The target was general transcription and DNA repair factor IIH subunit TFB5, from Didymosphaeriaceae.

Target sequence: MVKAVPGVLVKCDPSIKALILNLDKEFGNQYVIEDLGDEEHLLVKNDRIQELKRRVQEEISKRIETKLDEDE

Starting antibody Fv (heavy chain H: and light chain L:, each numbered sequentially; target residues are unprefixed): VH: DVKLVESGGGLVKLGGSLKLSCAASGFTFSDHSMSWVRQTPEKRLELVATILNFEGITYHPDTMKGRFTISRDNAKNTLYLQMSSLKSEDTALYYCARAQSSQITILDYWGQGTTLTVSS VL: DVVMTQTPLSLPVSLGDPASISCRSSQSLLHSNGNTELHWYLQKPGQSPKLLIYKVSNRASGVPDKFSGSGSGTDFTLKISRVEAEDQGVYFCSQGFIVSPTFGGGTKLEIK

Predicted complex (target, then binder):
Amino acid sequence: MVKAVPGVLVKCDPSIKALILNLDKEFGNQYVIEDLGDEEHLLVKNDRIQELKRRVQEEISKRIETKLDEDE
Amino acid sequence: DVKLVESGGGLVKLGGSLKLSCAASGFTFSDHSMSWVRQTPEKRLELVATILNFEGITYHPDTMKGRFTISRDNAKNTLYLQMSSLKSEDTALYYCARAQSSQITILDYWGQGTTLTVSS
Amino acid sequence: DVVMTQTPLSLPVSLGDPASISCRSSQSLLHSNGNTELHWYLQKPGQSPKLLIYKVSNRASGVPDKFSGSGSGTDFTLKISRVEAEDQGVYFCSQGFIVSPTFGGGTKLEIK
């Protein structure tokens, strides 16, 4: 019998979803409970949502800065 | 029908502050990322700020960083832009724009805009 | 930033003739996932911009099939098969990277 893990359903842009899934893998699968198989939704661990928000913000900033450097 | 109505524009002196509002209706506001885009007197379009539908994550281009803050109130279906330390180059027509559902790079509806004029 | 260059800046065209607008990016817009976030907007006189074409070639809701988009990599084209007075305005291309879209300088289409 599978124990329920408290989660929050997140709706987000497909590019943000892909970013979150990559961050989850990078940080030991500590954020995502389940990829719901569509392009827009994820089930995220309830107690990890605020940390995930911070990492998404940081990653967006980093990718924009890296993109500018690559344009040379 | 989707409707976006900007307000709060006006004439402001250099270094001043102003808060813009955008009232949204006709769609589930919380499902959409939102942006402020301005059109300069030269008619160029520039992103001012974006706020995601995910946890209210925001982005401001470097030229706006520290001076402009985008926010939203999903209970009131309202998008905001707090502007401070205004410069002459901030004179523009400011649009509220809705991202297509889950596609933040596609701005499928734009309001009529509100004009900011920054004077010395 | 990715620079978007549109040509021509001004496009006078005879009523009923075809029109073609070019958009070139300073770097490839092809993502590793196969997506290309290249979009077109039309701003008619006295109006706000409206989405015309998204992801290179997809027409937005209500856009007639006389509008078509094509291109890849760094070179993109918007075509209008038969220009009517209601098609006048400024056409903008844009590219999106996550949350930071940039726009072309616009092409003003007028009936001559």
């Amino acid at each position: 019998m599978v124990k329920a893990v408290p989660g929050v359903l997140v709706k987000c842009d497909p590019s943000i979803k892909a970013l979150i899934l990559n961050l989850d893998k990078e940080f030991g699968n500590q954020y995502v409970i389940e990829d719901l198989g569509d392009e827009e939704h994820l089930l995220v661990k309830n107690d990890r949502i605020q940390e995930l928000k911070r990492r998404v913000q940081e990653e967006i900033s980093k990718r924009i800065e890296t993109k500018l450097d690559e344009d040379e | 029908d989707v409707k976006l109505v900007e307000s709060g524009g006006g004439l402001v002196k250099l270094g001043g502050s102003l808060k813009l509002s955008c009232a949204a209706s006709g769609f589930t506001f919380s499902d959409h990322s939102m942006s402020w885009v301005r059109q300069t007197p030269e008619k160029r379009l520039e992103l001012v700020a974006t706020i995601l539908n995910f946890e209210g994550i925001t982005y401001h281009p470097d030229t706006m960083k520290g001076r402009f803050t985008i926010s939203r109130d999903n209970a009131k279906n309202t998008l905001y832009l707090q502007m401070s330390s205004l410069k002459s180059e901030d004179t523009a027509l400011y649009y509220c724009a809705r991202a297509q559902s889950s596609q933040i790079t596609i701005l499928d509806y734009w309001g009529q805009g509100t004009t900011l004029t920054v004077s010395s | 930033d990715v620079v978007m260059t549109q040509t021509p800046l001004s496009l006078p065209v005879s009523l009923g003739d075809p029109a073609s607008i070019s958009c070139r990016s300073s770097q490839s817009l092809l993502h590793s996932n196969g997506n290309t976030e290249l979009h077109w907007y039309l701003q008619k006189p006295g109006q706000s911009p409206k989405l015309l074409i998204y992801k290179v070639s997809n027409r937005a809701s209500g856009v007639p099939d006389k509008f078509s988009g094509s291109g890849s990599g760094t070179d993109f084209t918007l075509k209008i098969s038969r220009v009517e007075a209601e098609d006048q305005g400024v056409y903008f291309c844009s590219q999106g990277f996550i949350v930071s879209p940039t726009f072309g300088g616009g092409t003003k289409l007028e009936i001559k």

All structures and binding effects described here came from computation rather than measurement.

## Mutant 1: H:E55→T and L:S100→L

H:E55→T removed a charge from CDR-H2, and L:S100→L added a hydrophobic side chain to CDR-L3. The starting design had no reliable pose, so neither original residue had assignable contacts. The variant was predicted to bind the target worse and was discarded. Its placement was equally uncertain, leaving the decline unexplained.

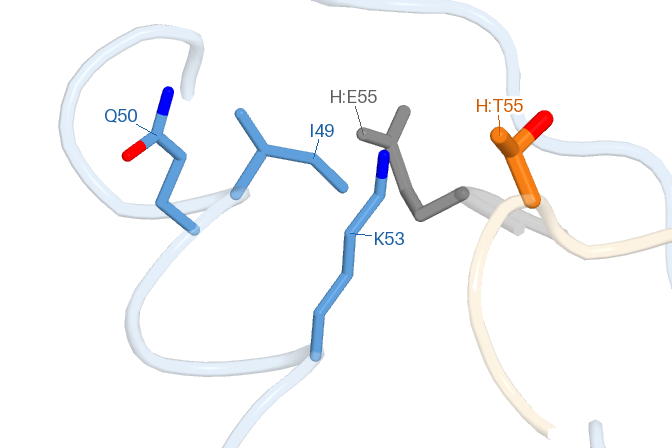
H:E55→T is shown near I49, Q50 and K53, with the old side chain gray, the new one orange and target residues blue. Dashes in these pictures mark polar contacts in a single prediction; the description keeps to bonds found in a majority of the models.

## Mutant 2: L:I98→V

L:I98→V shortened a CDR-L3 side chain whose partners were unknown. The predicted change in binding was a decrease, and isoleucine was retained. No dependable pose emerged to show whether the missing methyl group had cost a contact.

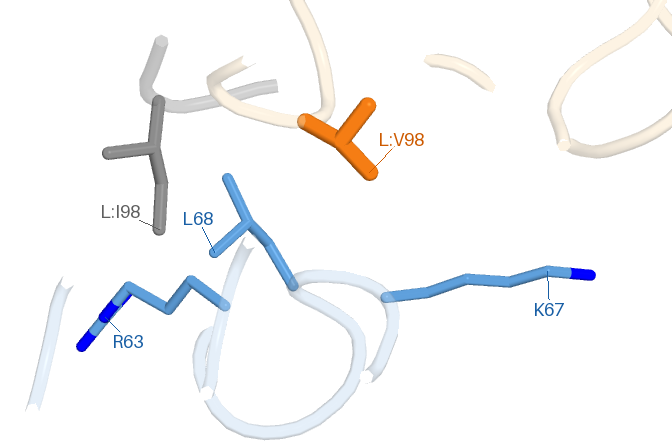
L:I98→V is shown in superposition near R63, K67 and L68.

## Mutant 3: H:D31→P

H:D31→P replaced a CDR-H1 aspartate, also without defined contacts. With this substitution applied, predicted binding was reduced, so the starting design stood. Proline removes the charge and restricts the backbone, but the unresolved complex could implicate neither effect.

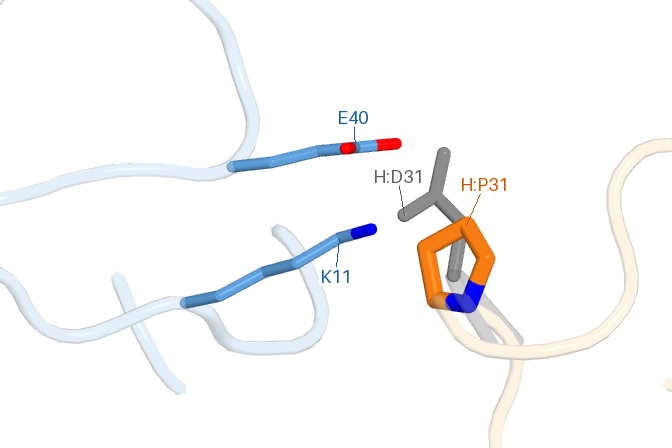
H:D31→P is shown in superposition near K11 and E40.

## Mutant 4: L:I98→L

L:I98→L kept the size of the still unplaced isoleucine but moved its branch point outward. It appeared to improve modelled binding, and the mutant became the best design so far. The complex now had a credible pose, with L:L98 resting against I60 and R63. Since valine had fared worse, this helical surface probably favored leucine's shape over a side chain branched near the backbone.

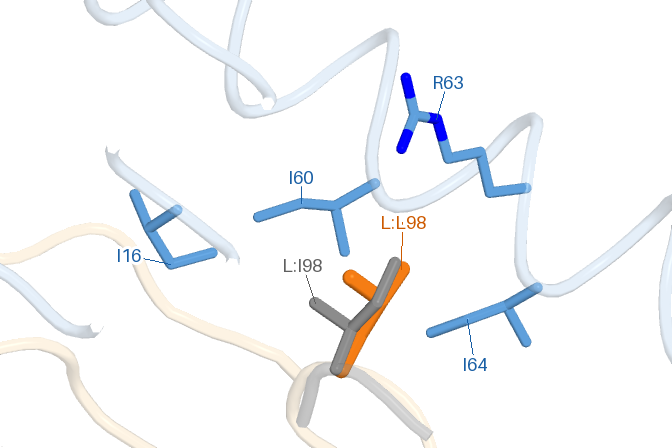
L:I98→L is shown with I16, I60, R63 and I64.

## Mutant 5: H:I57→D

H:I57→D introduced a carboxylate in CDR-H2, where isoleucine had lain against K53, V56 and Q57. The substitution greatly weakened the predicted interaction and was rejected. The binder could no longer be placed reliably. Despite the nearby lysine, the site probably needed nonpolar contact, and burying a charge against V56 would be costly.

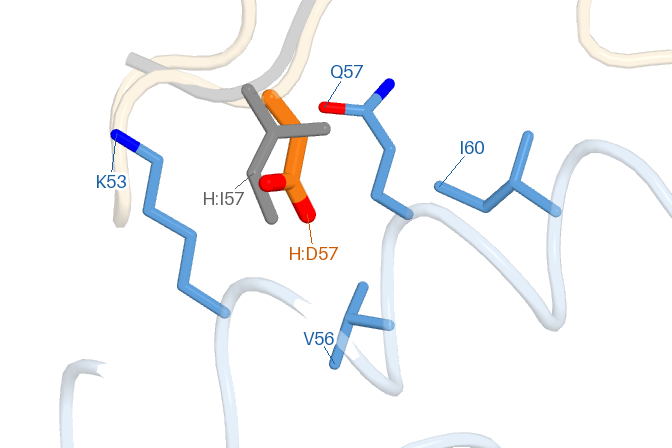
H:I57→D is shown in superposition with K53, V56, Q57 and I60.

## Mutant 6: H:I57→F and L:S100→G

H:I57→F put an aromatic ring at the same site, while L:S100→G removed a side chain that had only grazed I64. With both included, the binder was expected to fall far short of the best design so far, and neither was kept. The pose again became uncertain. The ring may have crowded the helix, although glycine could also have loosened CDR-L3.

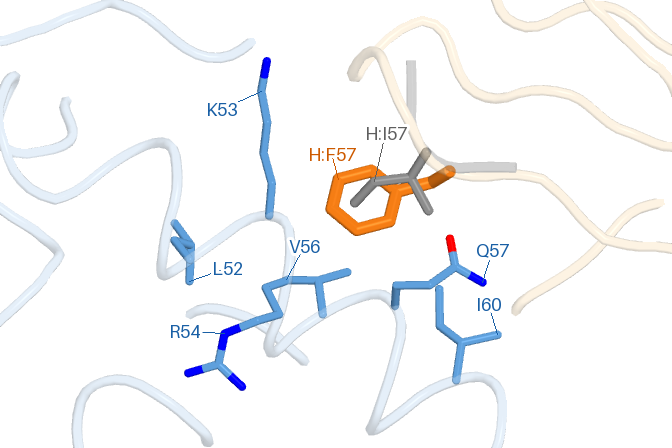
H:I57→F is shown with L52, K53, R54, V56, Q57 and I60.

## Mutant 7: H:N53→G, H:I57→F, H:Y59→R and H:I104→N

These substitutions all altered contacting residues. H:N53 had hydrogen-bonded to the K11 backbone, H:I57 had covered K53, V56 and Q57, and H:Y59 had leaned on I64. In CDR-H3, H:I104 had touched D13 and I16, with a backbone hydrogen bond to D13. The variant was predicted to bind far worse and was set aside. No trustworthy pose remained. Polar side chains facing I16 and I64 were plausible liabilities, but no single substitution could be blamed.

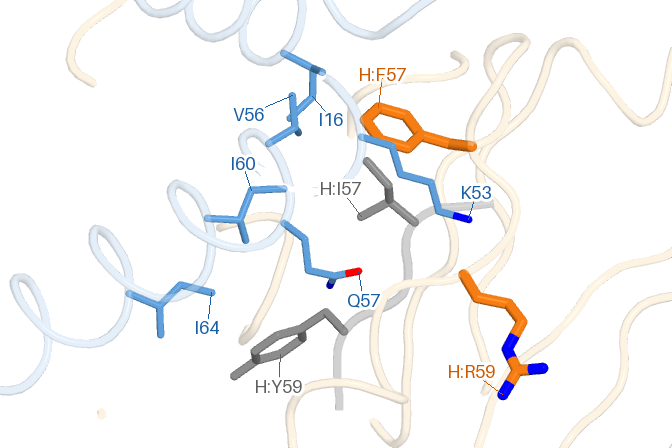
H:I57→F and H:Y59→R are shown in superposition with I16, K53, V56, Q57, I60 and I64.

## Mutant 8: L:Q27→E and L:S100→R

L:Q27→E added a charge in CDR-L1, where glutamine had brushed K67 and E70. L:S100→R lengthened the residue at the edge of I64. The computed change in binding was an increase, and both were carried forward. L:E27 formed a salt bridge with K67, though it also approached the like charge of D71, and L:R100 packed against I64. Either new contact could have supplied the gain.

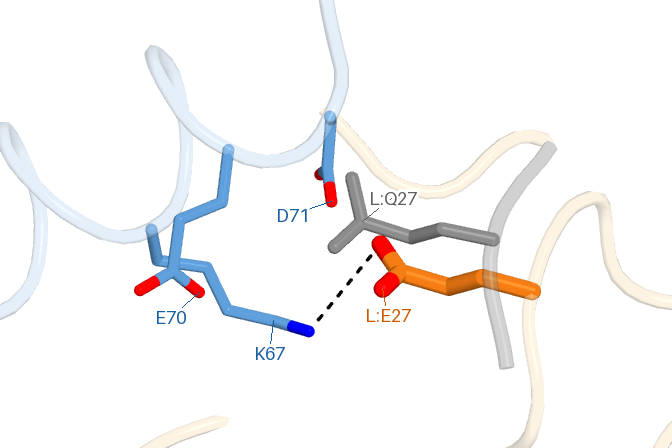
L:Q27→E is shown with K67, E70 and D71.

## Mutant 9: H:T58→Q

H:T58→Q replaced a CDR-H2 threonine whose backbone had hydrogen-bonded to Q57. With it applied, predicted binding was sharply reduced, and threonine stayed. The pose became unreliable. Glutamine can make the same backbone bond, so any disruption was probably indirect, perhaps through the loop's conformation in this design.

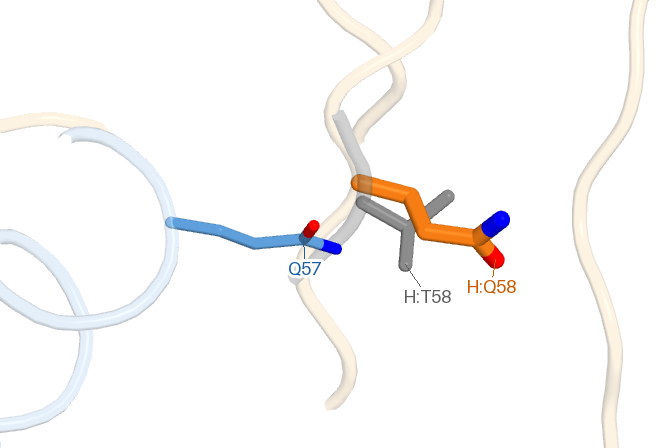
H:T58→Q is shown with Q57.

## Mutant 10: H:I104→L, L:L30→K, L:R100→S and L:P101→I

H:I104→L reshaped the residue facing D13 and I16, and L:R100→S restored serine where arginine had rested on I64. L:L30→K and L:P101→I changed residues with no persistent target contact. Together they appeared to improve modelled binding, giving a new best design so far.

H:L104 preserved the packing and the backbone bond to D13, L:S100 only skimmed I64, and L:K30 and L:I101 made no lasting contact. Elsewhere, L:L98 reached L19 and L:V99 met I64, while the bond from H:T58 to Q57 and the contact of L:D1 with L68 disappeared. Replacing proline may have let CDR-L3 settle against the target, although no substitution was tested alone.

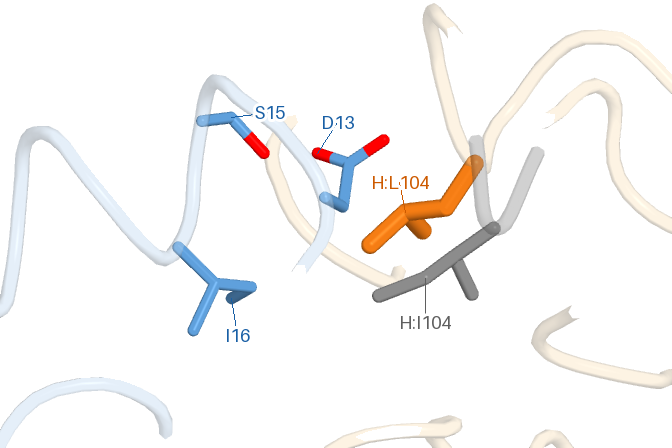
H:I104→L is shown with D13, S15 and I16.

## Mutant 11: H:T58→Q

H:T58→Q was now made in a background where threonine had only marginal contact with Q57. Here it strengthened the predicted interaction and was adopted. H:Q58 made no sustained target contact, but H:N53 gained packing against C12, suggesting a small shift in CDR-H2. The contrast with mutant 9 may have arisen because there was no longer a backbone bond to Q57 to disturb.

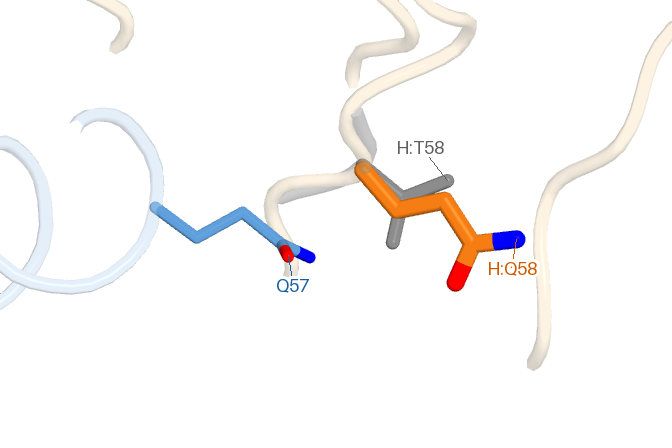
H:T58→Q is shown with Q57.

## Mutant 12: H:S102→G

H:S102→G removed a CDR-H3 side chain that had lightly touched P14. With glycine included, the binder was expected to underperform the best design so far, and serine was kept. H:G102 gained a backbone hydrogen bond to D13, but H:N53 lost its packing on C12, L:S32 its backbone bond to D69, and L:F97 its packing on D69. A more flexible loop may have shifted the binder, trading distant contacts for a local one.

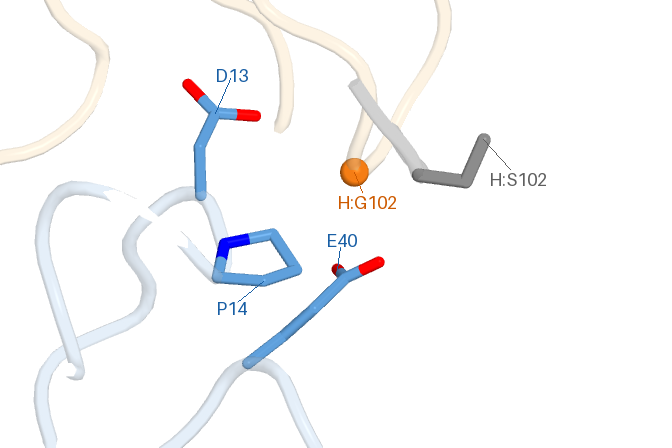
H:S102→G is shown with D13, P14 and E40.

## Mutant 13: H:D31→S, H:Y59→R, H:L104→V and L:S32→P

H:D31 had packed against K11 and formed a salt bridge with it, H:Y59 had contacted I64, and H:L104 had covered D13 and I16. In CDR-L1, L:S32 had rested on D69 and made backbone hydrogen bonds with it. The variant replacing all of these was predicted to bind far worse and was dropped. It had no dependable pose. Serine cannot form the salt bridge, valine has less reach, arginine brings charge to a nonpolar contact, and proline lacks an amide hydrogen, so several losses may have compounded.

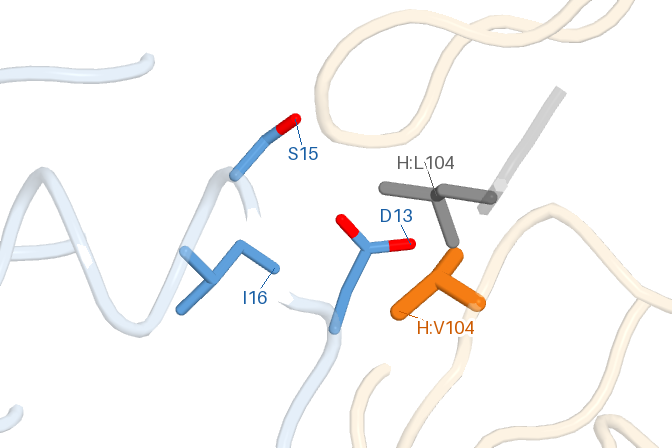
H:L104→V is shown with D13, S15 and I16.

## Mutant 14: H:Y59→W

H:Y59→W enlarged the aromatic residue lying against I64. Predicted binding showed essentially no change, and tyrosine was retained. Tryptophan also packed on I64, suggesting that either ring covered it adequately.

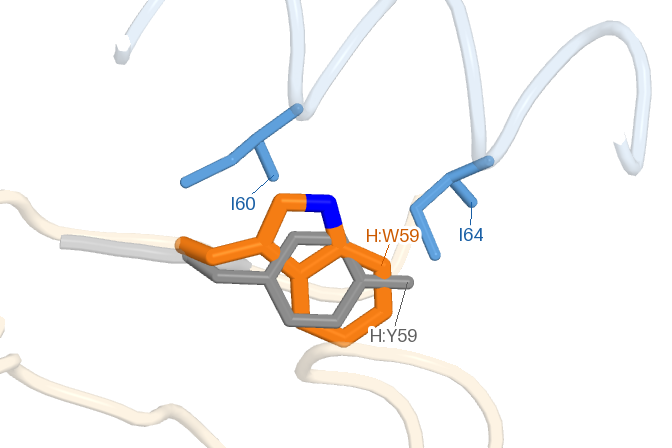
H:Y59→W is shown with I60 and I64.

## Mutant 15: H:L104→N

H:L104→N placed an amide where leucine had packed against D13 and I16. With it applied, predicted binding was reduced, and leucine remained. H:N104 touched D13 and hydrogen-bonded to it through both backbone and side chain, but no longer reached I16. H:N53 exchanged its C12 packing for a bond to the K11 backbone, while the H:S33 bond to D13 and the L:E27 salt bridge to K67 were lost. The new polar contacts apparently did not compensate for these losses.

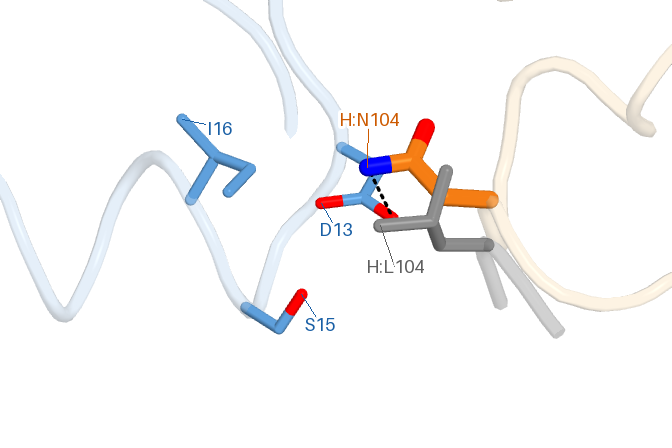
H:L104→N is shown with D13, S15 and I16.

## The final design and the target's preferences

Mutant 11 was the best design overall, with a well-defined modelled interface and far better predicted binding than the start. It carried H:T58→Q, H:I104→L, L:Q27→E, L:L30→K, L:I98→L and L:P101→I.

Final sequence: VH: DVKLVESGGGLVKLGGSLKLSCAASGFTFSDHSMSWVRQTPEKRLELVATILNFEGIQYHPDTMKGRFTISRDNAKNTLYLQMSSLKSEDTALYYCARAQSSQLTILDYWGQGTTLTVSS VL: DVVMTQTPLSLPVSLGDPASISCRSSESLKHSNGNTELHWYLQKPGQSPKLLIYKVSNRASGVPDKFSGSGSGTDFTLKISRVEAEDQGVYFCSQGFLVSITFGGGTKLEIK

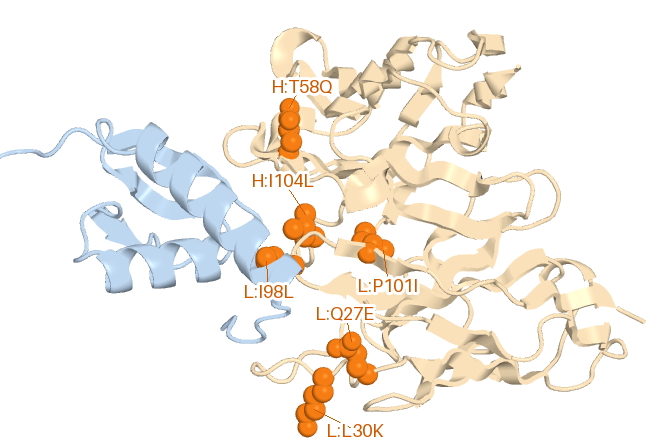
The whole final complex is shown with the target pale blue, the binder pale orange and side chains differing from the start as orange spheres.

The predictions favored broad hydrophobic coverage of the target's helices. Leucine suited L:98, against L19, I60 and R63, and leucine or isoleucine suited H:104, against I16. Isoleucine was preferred at H:57, while H:59 accepted tyrosine or tryptophan over I64. Although never varied, H:F54 covered V10, C12, I20, L52 and V56, H:L52 met I16, and L:F97 and L:V99 extended the packing from I60 to D69. Around this core, the favored design placed acidic residues at H:31 and L:27 opposite K11 and K67, and serines at H:33 and L:32 to hydrogen-bond with D13 and D69.

The predictions disfavored aspartate at H:57, asparagine at H:104, valine at L:98, proline at H:31 and glycine at H:102. Phenylalanine at H:57 and arginine at H:59 were suspect, but appeared only in combinations. An added hydrogen bond was not favored when packing was lost with it, and glutamine at H:58 was favored only in the background where that position had already released Q57.